Designing a helical minibinder against an archaeal NUDIX hydrolase

The target, a NUDIX hydrolase from a Candidatus Woesearchaeota archaeon, poses a problem of mixed chemistry. Its site is a stretch of beta strands rich in aliphatic and aromatic side chains, bordered by a loop where a tryptophan sits among charged residues. A binder has to cover the greasy surface while accommodating the polar groups around it. Every structure and every effect on binding described here comes from computation, and none has been measured.

The target sequence, which may be one domain of the protein, is: MENNKFGLGVIVCIFNRDFSKIFLLKRNKAKRDLNKADWGNPGGRVEWGEKLAEACVREVKEESGIDLDPKQLKLLNIKEITENPIAPTVHFLQFIYVAKIDPIEKIILNEESEEYGWFNLKELPDKTLDPKEDLIKLSIVAKKKFSEDEN

The starting design, a 91-residue minibinder, is: MSFSEEQKRVLDQLESITMTILDMMAKGSDISREFLFSVLSSLFRAKFRRIAGENARDIKRVMEEMLRKLARKYPAYADILEEVERVLEAA

Structure prediction before any mutation:
């Protein structure tokens, strides 16, 4: 990268309604490096003129076919991404959203992913983009936030 | 002043995204103030370059007024927002 770009990215951590399972996508061979994690949350870049929730809905729809209601998304955190193996030339401010859905929706992958799964948080796949402990902690925080907003 | 629908939409989105970032900073995100300045500077310049057309001076003035409004709403980040305004003025 020659232009010192900063990007805005979203990820959407999608859980089932009791937060025991997380939806993950496995990146296709063209998107992987031998030393990089295969499984990650849906997500991508925020486009021009797009609000953050709109970016979440669009990326999830494009990558998985899942239709999310933007009102059901909750922003839990933001973080700096300086060494992203998939996009190493761009610094990102990443917005970490969560959603809960029933895992009965038909999944239609786009070209970026070769596989999907609903994984029990006690049985996560070996290679995840985020550390397994962070996904488990995120589920606990997300469950609490949805419970508080529903009361 | 008369802005196109795209200009209005991008300005609205810019304010919304910036407020979301500042709200999360106020809640104690791990983002450094230096990184926040870099991100906001890049964001405002990129949006300006995208939508500045025949009325570029008016667009810049609106973005500067947006930054001043945000500085009043988020006093803990007013110094950063004022620096972003100076970067935008030079763009």
């Amino acid at each position: 990268m020659e232009n010192n770009k900063f990007g805005l990215g979203v990820i959407v951590c999608i859980f089932n309604r009791d937060f025991s399972k997380i939806f993950l996508l496995k990146r296709n061979k063209a998107k992987r490096d031998l030393n990089k994690a295969d499984w990650g949350n849906p997500g991508g870049r925020v486009e021009w003129g797009e609000k953050l929730a709109e970016a979440c809905v669009r990326e999830v729809k494009e990558e998985s076919g899942i239709d999310l209601d933007p009102k059901q998304l909750k922003l839990l955190n933001i973080k700096e991404i300086t060494e992203n193996p998939i996009a190493p030339t761009v610094h990102f401010l990443q917005f970490i959203y969560v959603a809960k859905i029933d895992p009965i929706e038909k999944i239609i992958l786009n070209e970026e992913s070769e596989e999907y799964g609903w994984f029990n948080l006690k049985e996560l796949p070996d290679k995840t983009l985020d550390p397994k402990e962070d996904l488990i902690k995120l589920s606990i925080v997300a469950k609490k936030k949805f419970s508080e907003d529903e009361n | 002043m008369s802005f196109s629908e795209e200009q209005k939409r991008v300005l609205d989105q810019l304010e919304s995204i910036t407020m979301t970032i500042l709200d999360m900073m106020a809640k104690g995100s791990d983002i450094s103030r230096e990184f926040l300045f870099s991100v906001l500077s890049s964001l405002f310049r990129a949006k300006f370059r995208r939508i500045a057309g025949e009325n570029a001076r008016d667009i810049k003035r609106v973005m500067e007024e947006m930054l001043r409004k945000l500085a009043r709403k988020y006093p803990a980040y007013a110094d950063i927002l004022e620096e972003v305004e100076r970067v935008l003025e030079a763009a």

At the outset, the binder's first helix lays Ile17, Thr20, Ile21 and Met24 across the target's hydrophobic surface, while its second helix meets target Phe6 and Trp48. Each trial alters the working design, the highest-ranked so far, and is compared with it. Every swap is in the binder.

The first trial pairs arginine 9 to leucine with isoleucine 17 to tyrosine, and the variant ranks lower. Both sit in the first helix, where Arg9 rests against target Gly49 and Ile17 against Leu8 and Leu52. The variant cannot be placed reliably on the target, so its contacts are unknown. A bulky phenol may fit poorly between the leucines, or the loop may prefer arginine, but the two effects cannot be separated. Neither swap is kept.

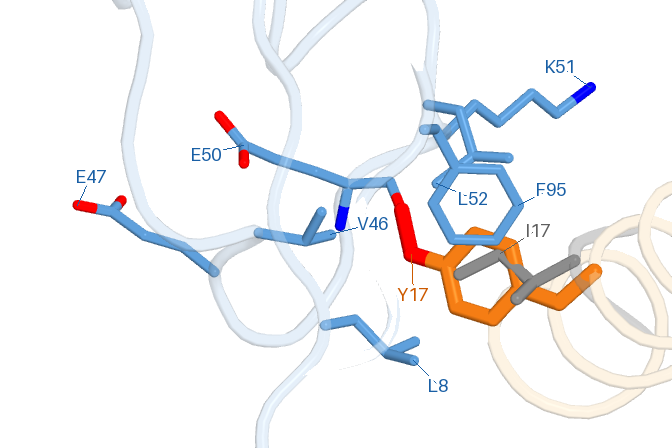
Isoleucine 17 to tyrosine near target Leu8, Leu52 and Phe95, with the old side chain in gray, the new one in orange and target residues in blue. These views use one predicted model apiece and draw its polar contacts as dashes; a bond that most other predictions lack is treated as absent in the text.

Changing isoleucine 21 to glutamine, further along the same helix, is predicted to diminish binding sharply. Ile21 lies against target Leu93 and Phe95, and with glutamine no dependable binding arrangement emerges. The likely cost is that of burying an amide among side chains that offer it no hydrogen bonds. Isoleucine stays.

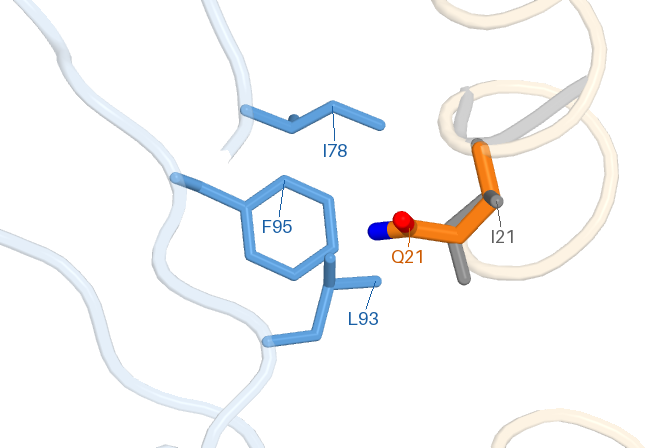
Isoleucine 21 to glutamine, with the variant overlaid on the earlier design's pose, beside target Ile78, Leu93 and Phe95.

The next trial combines lysine 27 to alanine with serine 42 to valine, and it ranks far higher. At the end of the first helix, Lys27 has no lasting contact with the target, whereas Ala27 forms a backbone hydrogen bond to target Lys145. In the second helix, Ser42 touches target Phe6, and Val42 reaches His91 as well. The binder also resettles: Ser16 meets target Lys51, Ile17 trades Leu8 for Phe95, Ile21 trades Leu93 for Ile78, and Thr20 leaves Phe95.

Removing a positive charge may ease the approach to Lys145, and valine plausibly suits the aromatic rings better than a small hydroxyl does. Neither swap is tested alone, so the credit belongs to the pair, and both enter the working design.

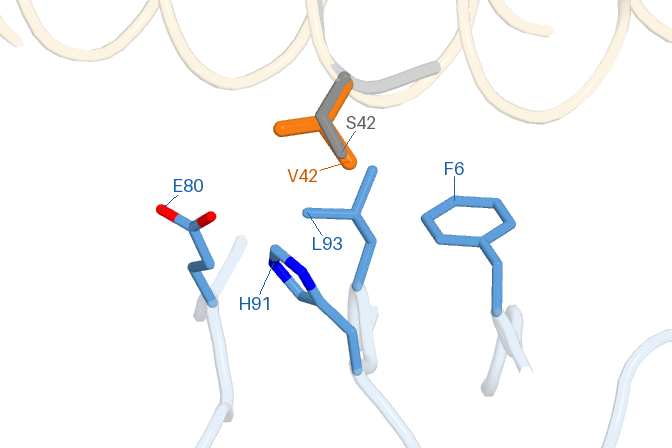
Serine 42 to valine, with the old binder overlaid on the new pose, among target Phe6, Glu80, His91 and Leu93.

With aspartate 12 to alanine, the design falls far down the ranking. Asp12, in the first helix, can form a salt bridge with target Lys51, and the alanine variant has no trustworthy placement on the target. A methyl group cannot answer the lysine's charge, which suggests that an acid here helps position the helix, although the bridge does not appear in every model containing Asp12. The aspartate is retained.

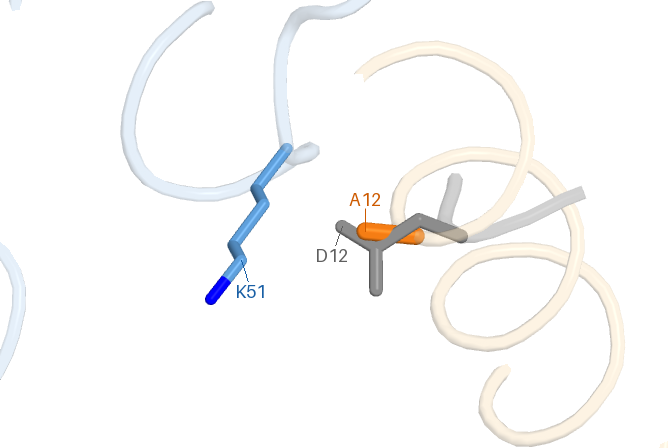
Aspartate 12 to alanine, shown with target Lys51.

A large predicted loss of binding follows from leucine 43 to phenylalanine in the second helix. Both side chains contact target Leu8, but with the ring in place the binder moves. Ser16 loses target Lys51, Ile17 loses Phe95 and Ile21 loses Ile78, while contacts from the starting arrangement return, including Ile17 with Leu8 and Thr20 with Phe95. The ring may be too bulky for the newer fit, and the working design keeps leucine.

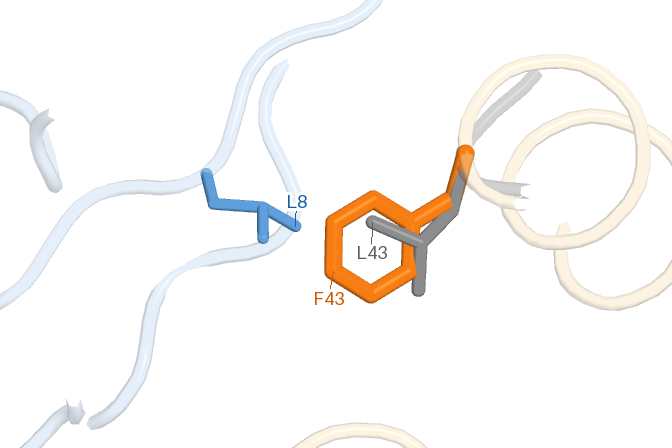
Leucine 43 to phenylalanine next to target Leu8, with the old binder overlaid on the new pose.

Arginine 50 to leucine, later in the second helix, ranks much lower. Arg50 lies against target Trp48, whereas leucine finds no consistent partner and the binder adopts a different placement. Arginine's long chain and flat, charged tip are well suited to an indole ring, and a shorter hydrocarbon probably cannot reproduce that pairing. The swap is dropped.

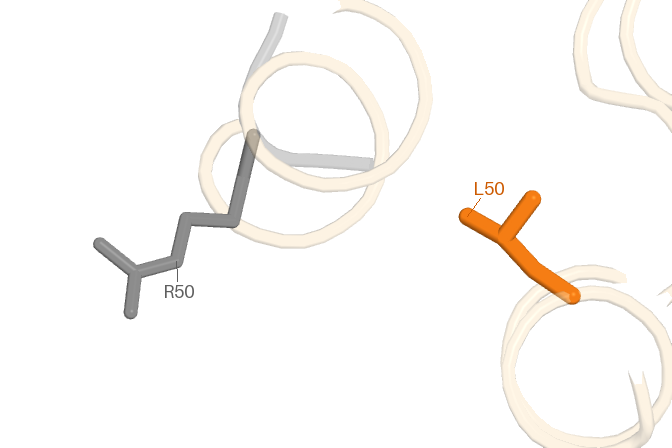
Arginine 50 to leucine, with the old binder overlaid on the new pose and no target residue near enough to draw.

Near the start of the first helix, glutamate 6 to histidine is predicted to boost binding. Glu6 already touches target Trp48, and histidine keeps that contact while adding a hydrogen bond to it. An imidazole offers both a flat face and polar nitrogens, which may make it a better neighbor for tryptophan than a carboxylate is. His6 joins the working design.

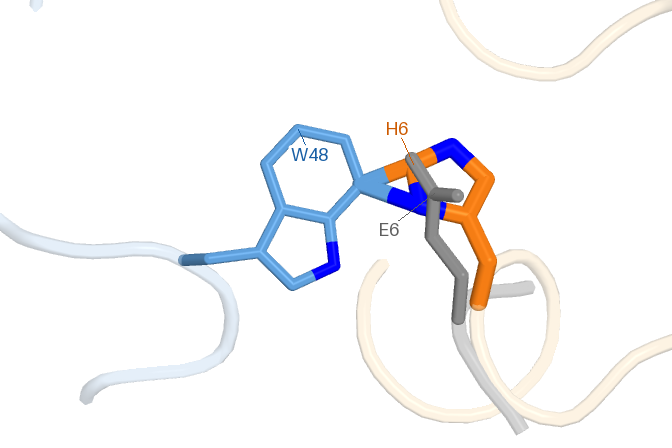
Glutamate 6 to histidine beside target Trp48.

Leucine 43 to tyrosine ranks far below this working design. Leu43 now contacts target Phe6 and Leu8, and tyrosine holds only Leu8. The binder slides much as it does with phenylalanine: Ser16, Ile17 and Ile21 give up Lys51, Phe95 and Ile78 respectively, though Asp12 gains its salt bridge to Lys51. The similar behavior of the two rings points to bulk, more than the hydroxyl, as the difficulty. Leucine remains.

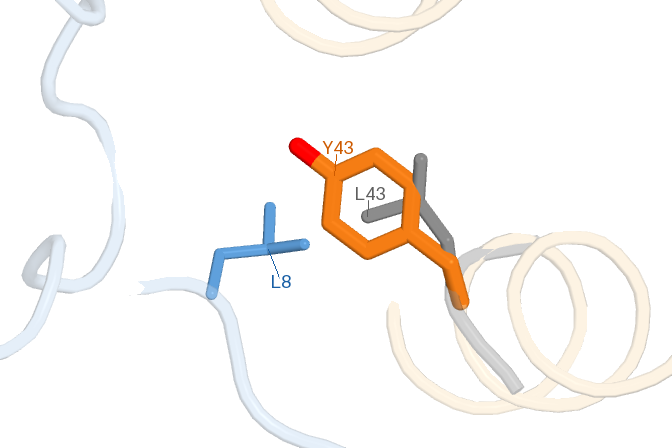
Leucine 43 to tyrosine next to target Leu8, with the old binder overlaid on the new pose.

Together, histidine 6 to asparagine and valine 39 to phenylalanine are predicted to diminish binding greatly. Asn6 only grazes target Trp48, without the histidine's hydrogen bond. In the second helix, Val39 contacts target Ile78, while Phe39 reaches Phe6, Leu8 and Leu93 instead. The binder is displaced, gaining polar links to target Gly49 and Lys51 but losing the contacts of Ser16 with Lys51, Ile17 with Phe95 and Met24 with Leu76. Either swap could be responsible, and both are discarded. A side chain that touches more of the target does not guarantee a better design.

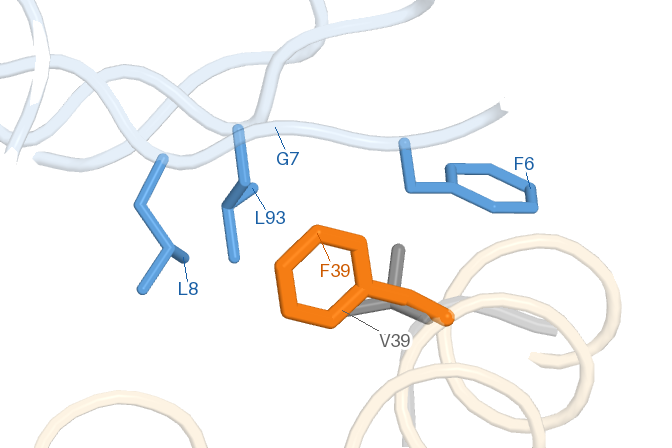
Valine 39 to phenylalanine, with the old binder overlaid on the new pose, near target Phe6, Gly7, Leu8 and Leu93.

Isoleucine 17 to methionine also ranks far lower. Ile17 sits against target Leu52 and Phe95, and the methionine variant yields no reliable model of the complex. Since methionine is hydrophobic too, greasiness alone seems insufficient. A preference for a compact, branched shape would fit both this result and the earlier trial containing tyrosine. Ile17 is left in place.

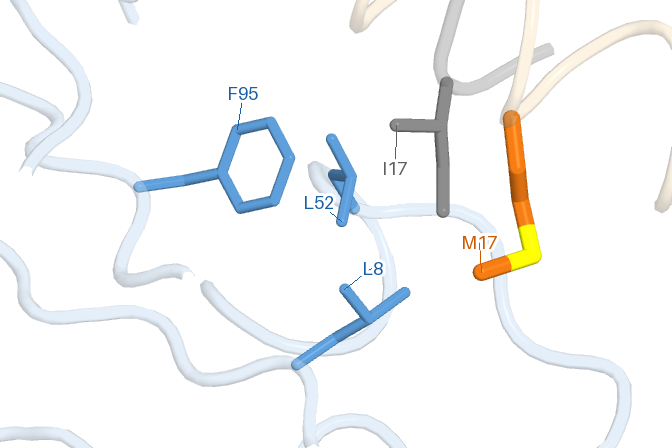
Isoleucine 17 to methionine among target Leu8, Leu52 and Phe95.

Combining leucine 43 to asparagine with arginine 50 to isoleucine brings a steep drop in rank. Leu43 contacts target Phe6 and Leu8, and Arg50 contacts Trp48, but neither replacement stays in touch with the target and the binder sits differently. Asparagine is probably a poor match for a hydrophobic patch, yet losing Arg50 is already costly in the leucine trial, so the damage cannot be pinned on Asn43. Neither is carried forward.

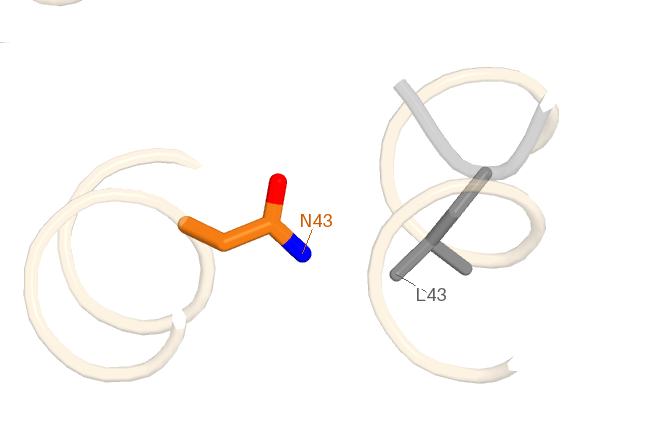
Leucine 43 to asparagine, with the old binder overlaid on the new pose and no target residue within drawing range.

Arginine 49 to tryptophan, in the second helix, ranks lower. Arg49 has no regular partner on the target, and tryptophan merely brushes target Asn3. These contacts do not explain the decline, though exposing a large nonpolar ring in place of a charge may contribute. The arginine is kept.

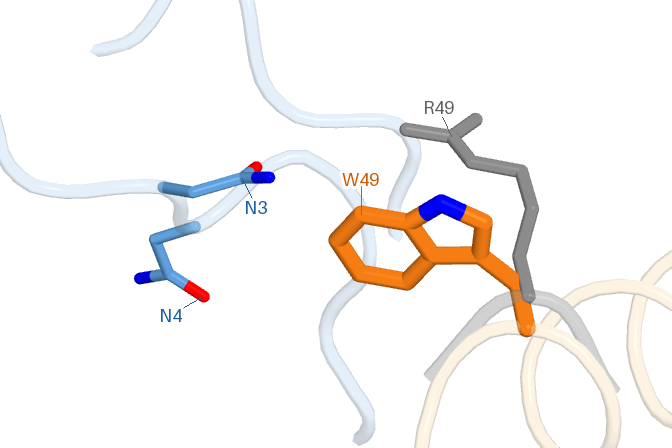
Arginine 49 to tryptophan near target Asn3 and Asn4.

For lysine 47 to isoleucine, the prediction is a boost in binding. In the working design, Lys47 of the second helix makes only a glancing contact with target Leu8, whereas isoleucine settles against Trp48. Binder Gln13 also gains contact with Trp48 and Val42 with Leu93, while His6 ceases to rest on the tryptophan. A branched hydrocarbon probably covers the indole more snugly than a flexible, charged lysine. Ile47 is adopted.

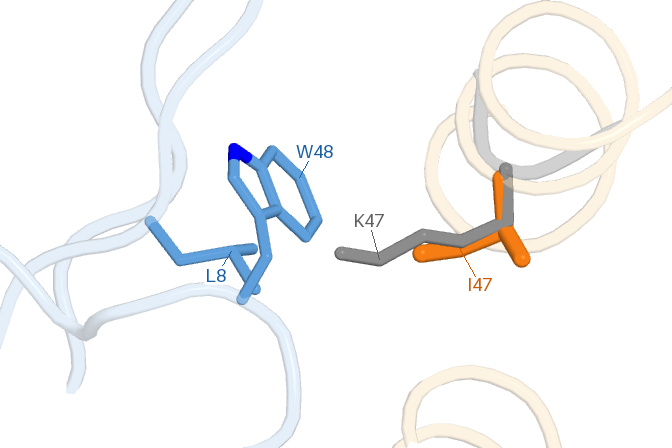
Lysine 47 to isoleucine with target Leu8 and Trp48.

Valine 42 to leucine leaves the rank essentially unchanged. Val42 contacts target Phe6, His91 and Leu93, and leucine keeps these while extending to Glu80. The position appears to have room for either, and hydrocarbon contact with an acidic residue may add little. The working design stays with valine.

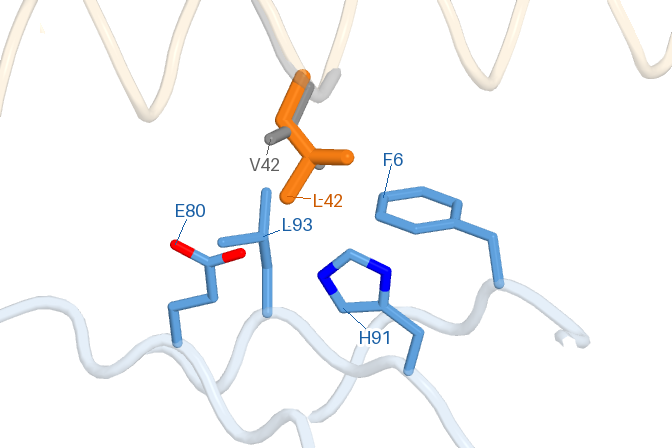
Valine 42 to leucine among target Phe6, Glu80, His91 and Leu93.

Leucine 70 to histidine, in the third helix, makes no appreciable difference to predicted binding. Neither side chain engages the target, which is consistent with the neutral result. Binder Phe35 picks up a contact with target Lys79 without evident benefit, and the swap is not taken up.

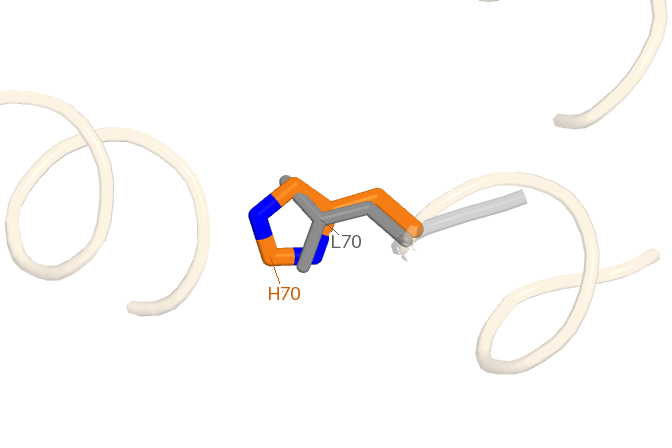
Leucine 70 to histidine, with no target residue close enough to show.

The best design overall carries glutamate 6 to histidine, lysine 27 to alanine, serine 42 to valine and lysine 47 to isoleucine. It ranks far above the starting design, and its interface is predicted with confidence.

Its sequence is: MSFSEHQKRVLDQLESITMTILDMMAAGSDISREFLFSVLSVLFRAIFRRIAGENARDIKRVMEEMLRKLARKYPAYADILEEVERVLEAA

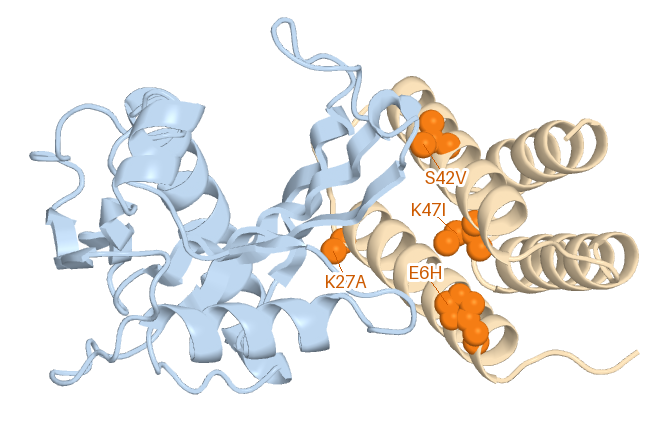
The whole final complex, with the target in pale blue, the binder in pale orange and side chains that differ from the start as orange spheres.

The predictions favor aliphatic side chains of moderate size over this target's hydrophobic center. In the final model, binder Ile17 covers target Leu52 and Phe95, Ile21 covers Ile78 and Phe95, and Val39 and Leu43 meet Leu93. Valine or leucine serves at position 42, beside target Phe6 and His91. Binder Thr20, Met24, Ile31 and Phe35 extend the coverage along the strand from target Leu75 to Glu80.

At the rim, the predictions favor surrounding target Trp48 with hydrophobic Val10 and Ile47 and the long side chain of Arg50. Histidine is preferred to glutamate at position 6, although its contact does not persist in the final model. Binder Gln13 hydrogen-bonds to the backbone of target Glu47, Gly49 and Glu50, and Ala27 and Gly28 form backbone hydrogen bonds to Lys145. Asp12 is worth keeping, even though its salt bridge is intermittent.

The changes the predictions disfavor are aromatic rings at binder position 43, methionine at 17, a polar amide at 21, alanine at 12, tryptophan at 49 and a shorter aliphatic side chain in place of Arg50. Phenylalanine at 39 and tyrosine at 17 also deserve caution, though each is tested only alongside another swap.